Client: How does an antibody grip a surface that mixes aromatic rings, long basic side chains and acidic groups across helices and loops? That is the problem at this site on DNA topoisomerase 2-binding protein 1.

The target sequence is: GPLGSEAQSEKEEAPKPLHKVVVCVSKKLSKKQSELNGIAASLGADYRWSFDETVTHFIYQGRPNDTNREYKSVKERGVHIVSEHWLLDCAQECKHLPESLYPHTYNPK

The starting antibody Fv is: VH: QVQLQESGPGLVKPSETLSLTCSISGVSSNIQMMSWIRQSPGKGLEWIGYILYSGDTNYNPSLKSRLTISVDTSKNQFSLKITSVTAADTAVYYCASESYEYPLSLDYWGQGTPVTVSS VL: EIVLTQSPATLSVSPGGRASLSCRASQSIGNQLSWYQQKPGQAPRLVIYGASNRATDISPRFSGSRSGTDFNLTISRMQSGDFAVYFCQQMLNVPFTFGQGTKLEIK

Folding the sequences together gives this model.
């Protein structure tokens, strides 16, 4: 997919859309992890390959009342749990979109 | 400051298993992912695969059927095994990783260890 | 798989001259491209990350740029320590791939 924004010349003056965000991609999305980390980094976020206490946004796709152990463990931590589509749409819009619009059950139609 | 060091036999017979270790010294809490990379005179740099401290791996499809990468977190050691080696596996082998400063790039490299596959 | 094609394979430049090395990606990778310098007998050393950002302690004579899927590394006022092989790399998609390298040699 295209990462068409020209970020390199303006980054010192304005904060990028996801500055201060730290993403971690769920193991369920492991095949997309490097790509999603790259998208996050292009928007000014940091990322972690494995979940830790610095993570602010966990990228996950799942079911209502999901029983997945990773999901349940992260949910107890109180961080944002968002669909990968939050990150994709943030990149498309070049904006920090509201997390509440992209729950872990998000279904893009 | 992080230092990486590869070790293992420099000579391996055809059809046998190449086995290498990467040891980390210094502040290891900043390393979350370790890549193995090899370099041959004719093929340049080839990424072999990576492993996370969790044990999760991603392998280059060209090598996946012969490849095992593992981690021993108690020793801060990563291992590479390639089975059924041929002369095409002759290369200098590196372990390498990110620092937090330079996303999606490899700032930490071991010195490299040459491996020759020969009868 | 993302193929990175470097050109030229070998570039001869006089000391004090200017070198321009090209890396073309087979599909869009945004700014997620790194450049490495490798001298004989040594591991690669990171020079540029994120297409245009110099790693720590890299001389401002090194400059990276991007136009679409075309990336360039420019070295001004070539010094003896700059003659080496240079590789580009992407870590956006598995398998992570390197270009074939450009050997920068003294004319």

Consultant: It has to cover the nonpolar parts while finding partners for the polar groups it buries. The structures and binding effects I describe may be plausible, but all are computed rather than measured. H: and L: mark the antibody's heavy and light chains, each numbered sequentially, and residues without a prefix belong to the target.

Client: What happens to binding if we go with L:V94L?

Consultant: It is predicted to improve. In CDR-L3, L:V94 has no steady contact with the target, whereas leucine rests against K31. Its extra carbon probably lets it reach the lysine's hydrocarbon stem. K31 also gains a hydrogen bond from H:N58, though it now lies near the like charge of H:K64. This mutant becomes the parent sequence.

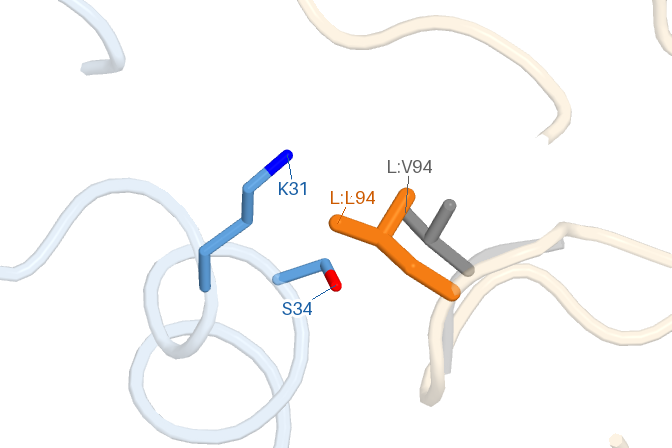
L:V94L beside K31 and S34, with the old side chain in gray, the new one in orange and target residues in blue. Dashes in these pictures mark polar contacts in a single prediction; a bond that most other predictions lack is treated as absent in the text.

Client: Would H:Y50T/H:Y100F make a stronger or weaker binder?

Consultant: Much weaker, by prediction, so the parent sequence stays. In CDR-H2, H:Y50 lies against W49. Threonine loses that contact, and the antibody shifts on the target. H:F100 meets R48 as the tyrosine does, so losing the ring at H:50 is the likelier cause.

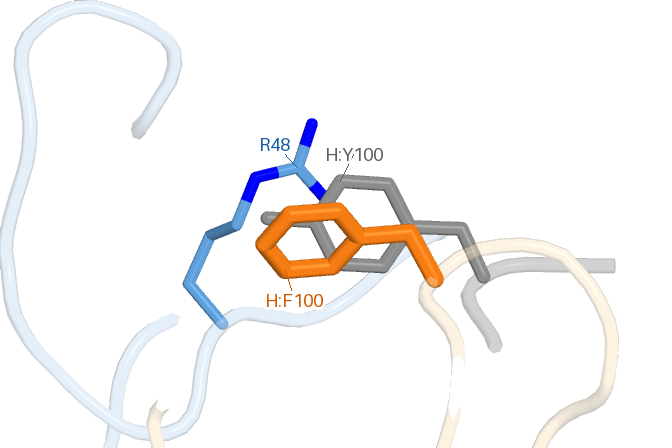
H:Y100F beside target R48.

Client: Does H:Y100R/L:Q32V/L:L92R sacrifice binding strength?

Consultant: No, predicted strength improves, and this is the new parent sequence. H:R100 still lies against R48 despite their like charges. L:V32 gives up a hydrogen bond to the G38 backbone, and L:R92 keeps its E35 contacts but loses those with S34 and G38. Meanwhile, the L:M91 backbone bonds to S34, and H:L104 gains packing with N37 and W49. These indirect gains may explain the result, but no single mutation can take the credit.

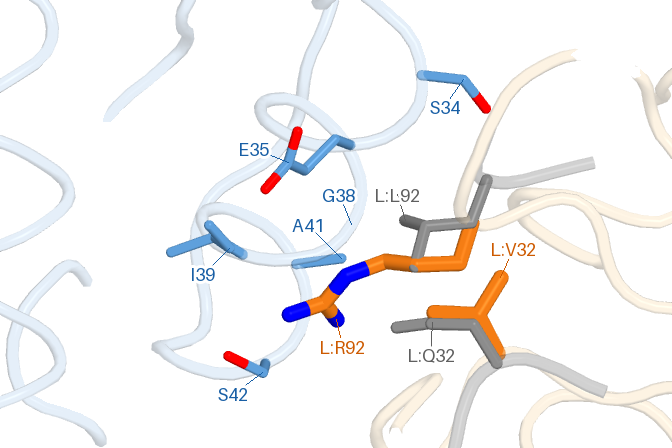
L:L92R/L:Q32V with target S34, E35, G38, I39, A41 and S42.

Client: Is H:D56E/L:R92Y a gain-of-affinity change?

Consultant: No, modelled affinity is about the same, and neither mutation is kept. H:56 trades a salt bridge with K27 for a hydrogen bond to S30, while L:Y92 holds E35 as arginine does. New hydrogen bonds, from H:N58 to S30 and L:N93 to E35, may offset the lost bridge.

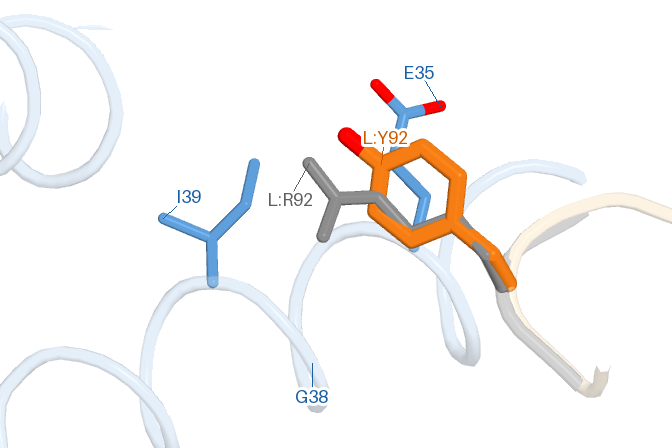
L:R92Y with target E35, G38 and I39.

Client: In which direction does H:P103M/H:L104K push binding?

Consultant: Sharply downward in the prediction, so both are dropped. In the parent sequence, these CDR-H3 residues sit against Y47, and H:L104 also touches N37 and W49. The mutant cannot be placed reliably on the target, so its contacts are unknown. Burying a lysine's charge in leucine's place is one plausible cost.

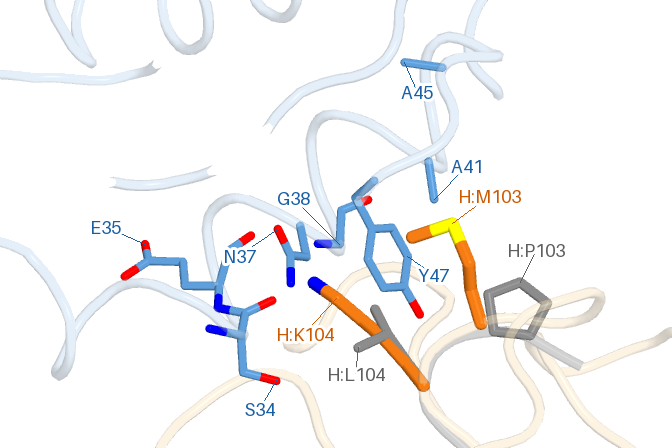
H:P103M/H:L104K overlaid on the parent sequence's pose, with target residues including N37, A41 and Y47.

Client: Evaluate L:G30Y/L:L94V: better binder, worse binder, or equivalent?

Consultant: A worse binder, as computed, and the parent sequence stands. Neither glycine nor tyrosine at L:30 engages the target steadily, and returning to valine at L:94 removes the K31 packing. That reversal probably explains the decline, which comes despite a new salt bridge between L:R92 and E35.

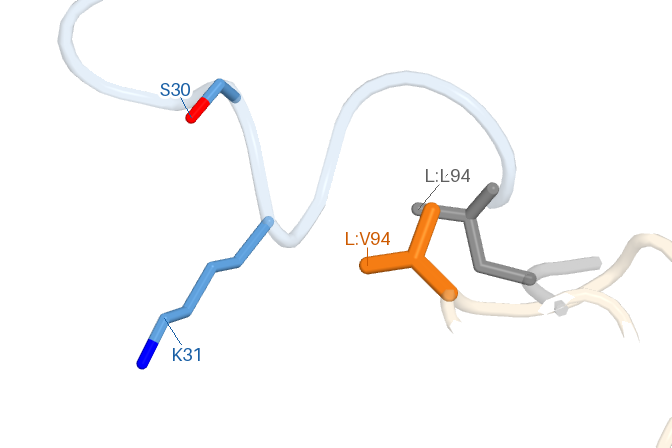
L:L94V beside target S30 and K31.

Client: What does H:D56S/H:N58A do to binding?

Consultant: Binding is expected to weaken, so we keep the parent sequence. Serine only grazes K27, where aspartate forms a salt bridge, and alanine cannot make asparagine's hydrogen bond to K31. The packing of L:L94 against K31 goes too. Loosening the hold on both lysines at once seems costly.

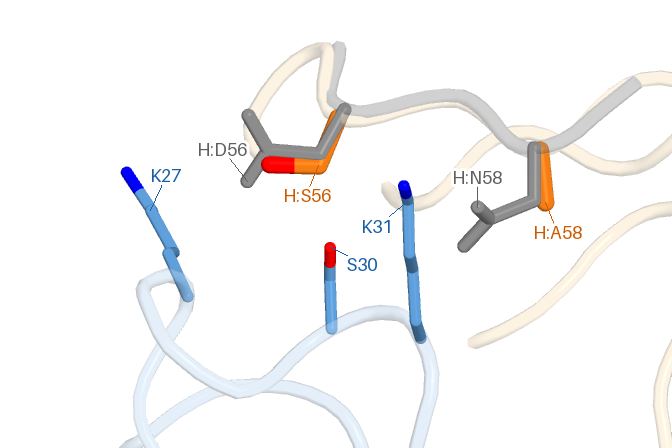
H:D56S/H:N58A with target K27, S30 and K31.

Client: With H:M33F/H:S54H/H:L104K, would you call the binder stronger or weaker?

Consultant: Far weaker in the model, and it is set aside. In the parent sequence, H:M33 and H:L104 both contact W49, while H:S54 only brushes S50. No trustworthy complex emerges for the mutant. Both mutants carrying H:L104K share that fate, which casts suspicion on the lysine without isolating it.

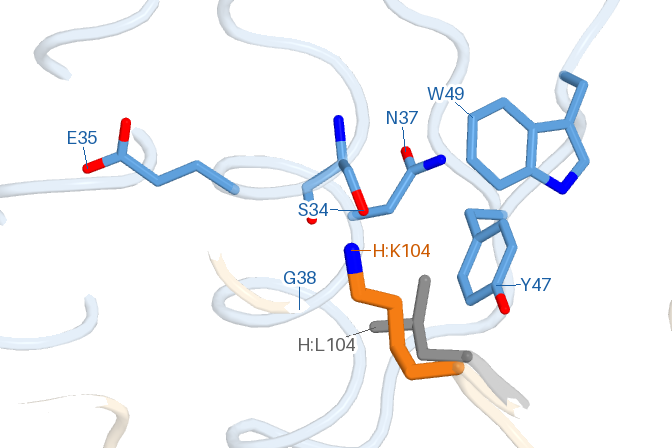
H:L104K overlaid on the parent sequence's pose, with target residues including N37, Y47 and W49.

Client: Does H:L52N/H:L104I/L:F96P cost binding strength?

Consultant: Yes, a great deal of predicted strength, so none is kept. The mutations alter three packing residues: H:L52 at W49, L:F96 at S34, and H:L104 at N37, Y47 and W49. The mutant's position is too uncertain to read contacts from. Added polarity, different branching and a lost aromatic ring could each contribute.

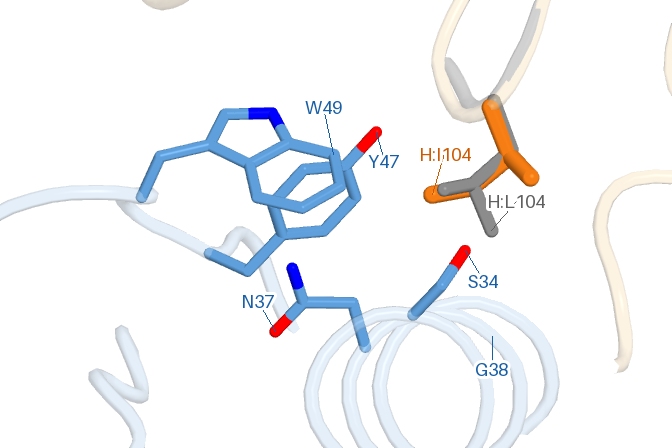
H:L104I overlaid on the parent sequence's pose, with target S34, N37, G38, Y47 and W49.

Client: Does H:S54D/L:R92F bring a gain in affinity?

Consultant: Yes, computed affinity improves, and this mutant becomes the parent sequence. Where serine hardly reaches S50, H:D54 hydrogen-bonds to it and forms a salt bridge with K27. L:F92 keeps the E35 contacts and extends to I39, a good nonpolar partner for its ring. L:N93 also bonds to E35, while H:Q32 leaves R48. Both mutations look useful, though their shares cannot be separated.

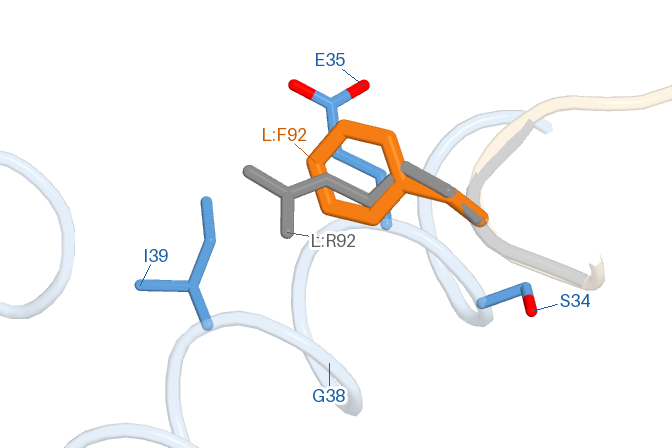
L:R92F with target S34, E35, G38 and I39.

Client: Which way does L:L94W move binding?

Consultant: Downward, the prediction says, so leucine stays. Tryptophan still touches K31, but H:N58 loses its hydrogen bond to that lysine and H:E98 its packing with W49. Regained contacts, H:Q32 with R48 and H:D56 with K27, apparently do not compensate. The large ring may be unsettling the surrounding interface.

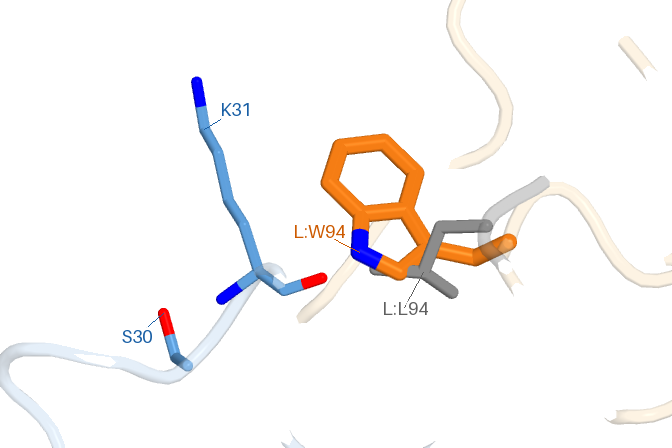
L:L94W beside target S30 and K31.

Client: Is H:M33I/H:E98V better, worse, or equivalent?

Consultant: It is predicted to bind far worse, and the parent sequence stays. H:I33 keeps contact with W49. However, H:E98 hydrogen-bonds to and lies against both Y47 and W49, whereas valine merely skims W49. The H:D54 bond to S50 and the H:L104 packing with Y47 also disappear. Losing glutamate's reach and polar tip is probably the main cost.

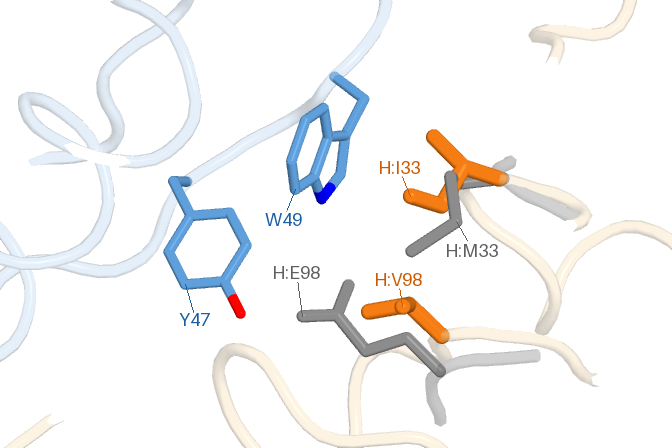
H:E98V/H:M33I with target Y47 and W49.

Client: What happens if we go with H:Y50W/H:E98L/L:L94Q?

Consultant: Modelled binding gets much weaker, so nothing carries forward. H:W50 and H:L98 both touch W49, but leucine cannot supply glutamate's hydrogen bonds. L:Q94 makes only glancing contact with S30 and K31, and the bonds from H:D54 to S50 and H:N58 to K31 are lost. This suggests that nonpolar contact alone is insufficient at H:98, although the other mutations cloud the comparison.

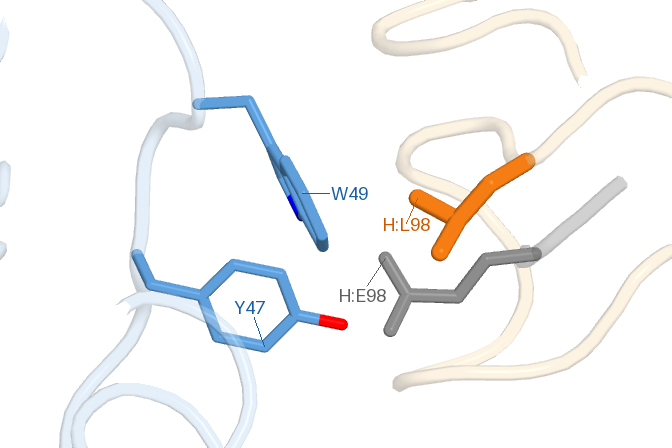
H:E98L with target Y47 and W49.

Client: Would H:Q32E/H:M33R/L:F92L bind more strongly or more weakly?

Consultant: Much more weakly, by prediction, leaving the parent sequence in place. In CDR-H1, H:E32 retains W49 and touches R48, but brings its negative charge near D52. H:R33 bonds to S34 and still meets W49, yet H:Y50 loses that ring. Leucine at L:92 gives up I39 and the backbone bond to E35, and H:N58 releases K31. Repulsion and disturbed packing may both matter.

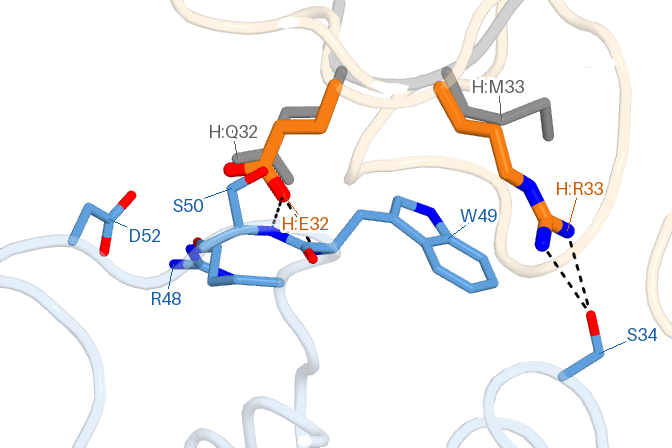
H:Q32E/H:M33R with target S34, R48, W49, S50 and D52.

Client: Does H:L104Q sacrifice binding strength?

Consultant: Yes, the predicted loss is large, and leucine is retained. Glutamine bonds to the S50 backbone but forfeits the packing with N37, Y47 and W49, along with the backbone hydrogen bond to Y47. L:M91 also loses S34. This lone mutation shows that the position matters, probably because a nonpolar side chain suits the surface beside those rings.

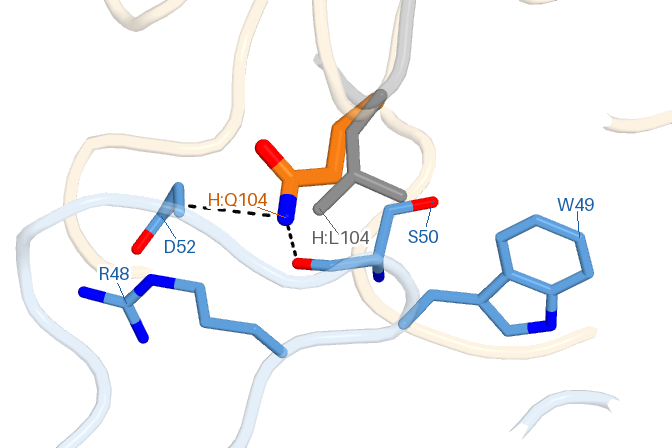
H:L104Q, with the parent antibody overlaid on the mutant's pose, beside target R48, W49, S50 and D52.

Client: Is H:R100K/L:F92I a gain-of-affinity pair?

Consultant: No, it reduces expected affinity and is not adopted. In the parent sequence, H:R100 lies against R48 and forms a salt bridge with D52. Lysine does neither, yet remains near R48's positive charge. L:I92 keeps E35 and adds a backbone bond to S34, but misses I39. H:L104 also loses W49, and L:M91 and L:N93 lose their hydrogen bonds. Either mutation could be responsible.

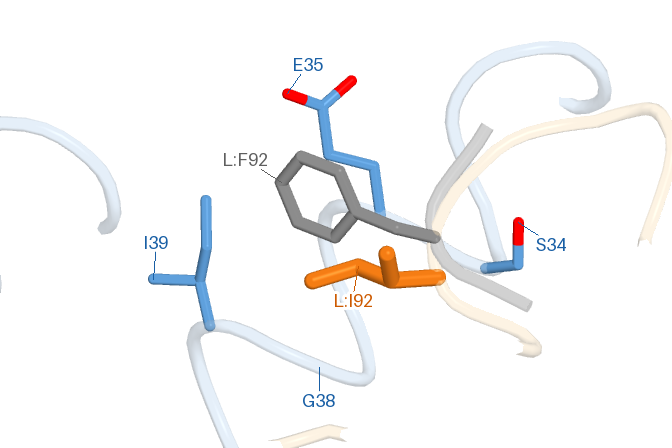
L:F92I with target S34, E35, G38 and I39.

Client: Which design comes out best overall?

Consultant: The one carrying H:S54D/H:Y100R/L:Q32V/L:L92F/L:V94L. It is predicted to bind far better than the starting antibody, and its interface is modelled with confidence.

Its sequence is: VH: QVQLQESGPGLVKPSETLSLTCSISGVSSNIQMMSWIRQSPGKGLEWIGYILYDGDTNYNPSLKSRLTISVDTSKNQFSLKITSVTAADTAVYYCASESREYPLSLDYWGQGTPVTVSS VL: EIVLTQSPATLSVSPGGRASLSCRASQSIGNVLSWYQQKPGQAPRLVIYGASNRATDISPRFSGSRSGTDFNLTISRMQSGDFAVYFCQQMFNLPFTFGQGTKLEIK

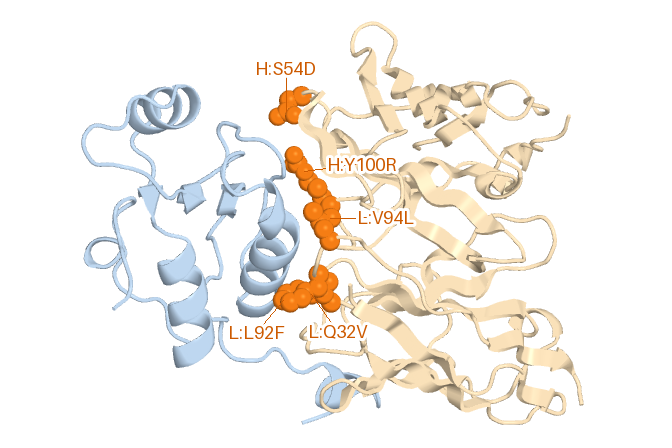
The whole final complex, with the target in pale blue, the antibody in pale orange and side chains that differ from the start as orange spheres.

Client: So what does this target want from a binder?

Consultant: The predictions favor a core built around Y47 and W49. That means a nonpolar leucine at H:104, a glutamate at H:98 to hydrogen-bond with both residues, and close packing from H:Q32, H:M33, H:Y50, H:L52 and H:P103.

Around that core, they favor leucine over valine or tryptophan at L:94, against K31, with asparagine at H:58 as that lysine's polar partner. Combined mutations also support aspartate at H:54 for K27 and S50, phenylalanine at L:92 for E35 and I39, and arginine at H:100 for R48 and D52.

They argue most directly against a polar side chain at H:104. Less directly, they discourage nonpolar replacements at H:98, a small residue at H:50, new charges at H:32 and H:33, and stripping K27 and K31 of their partners.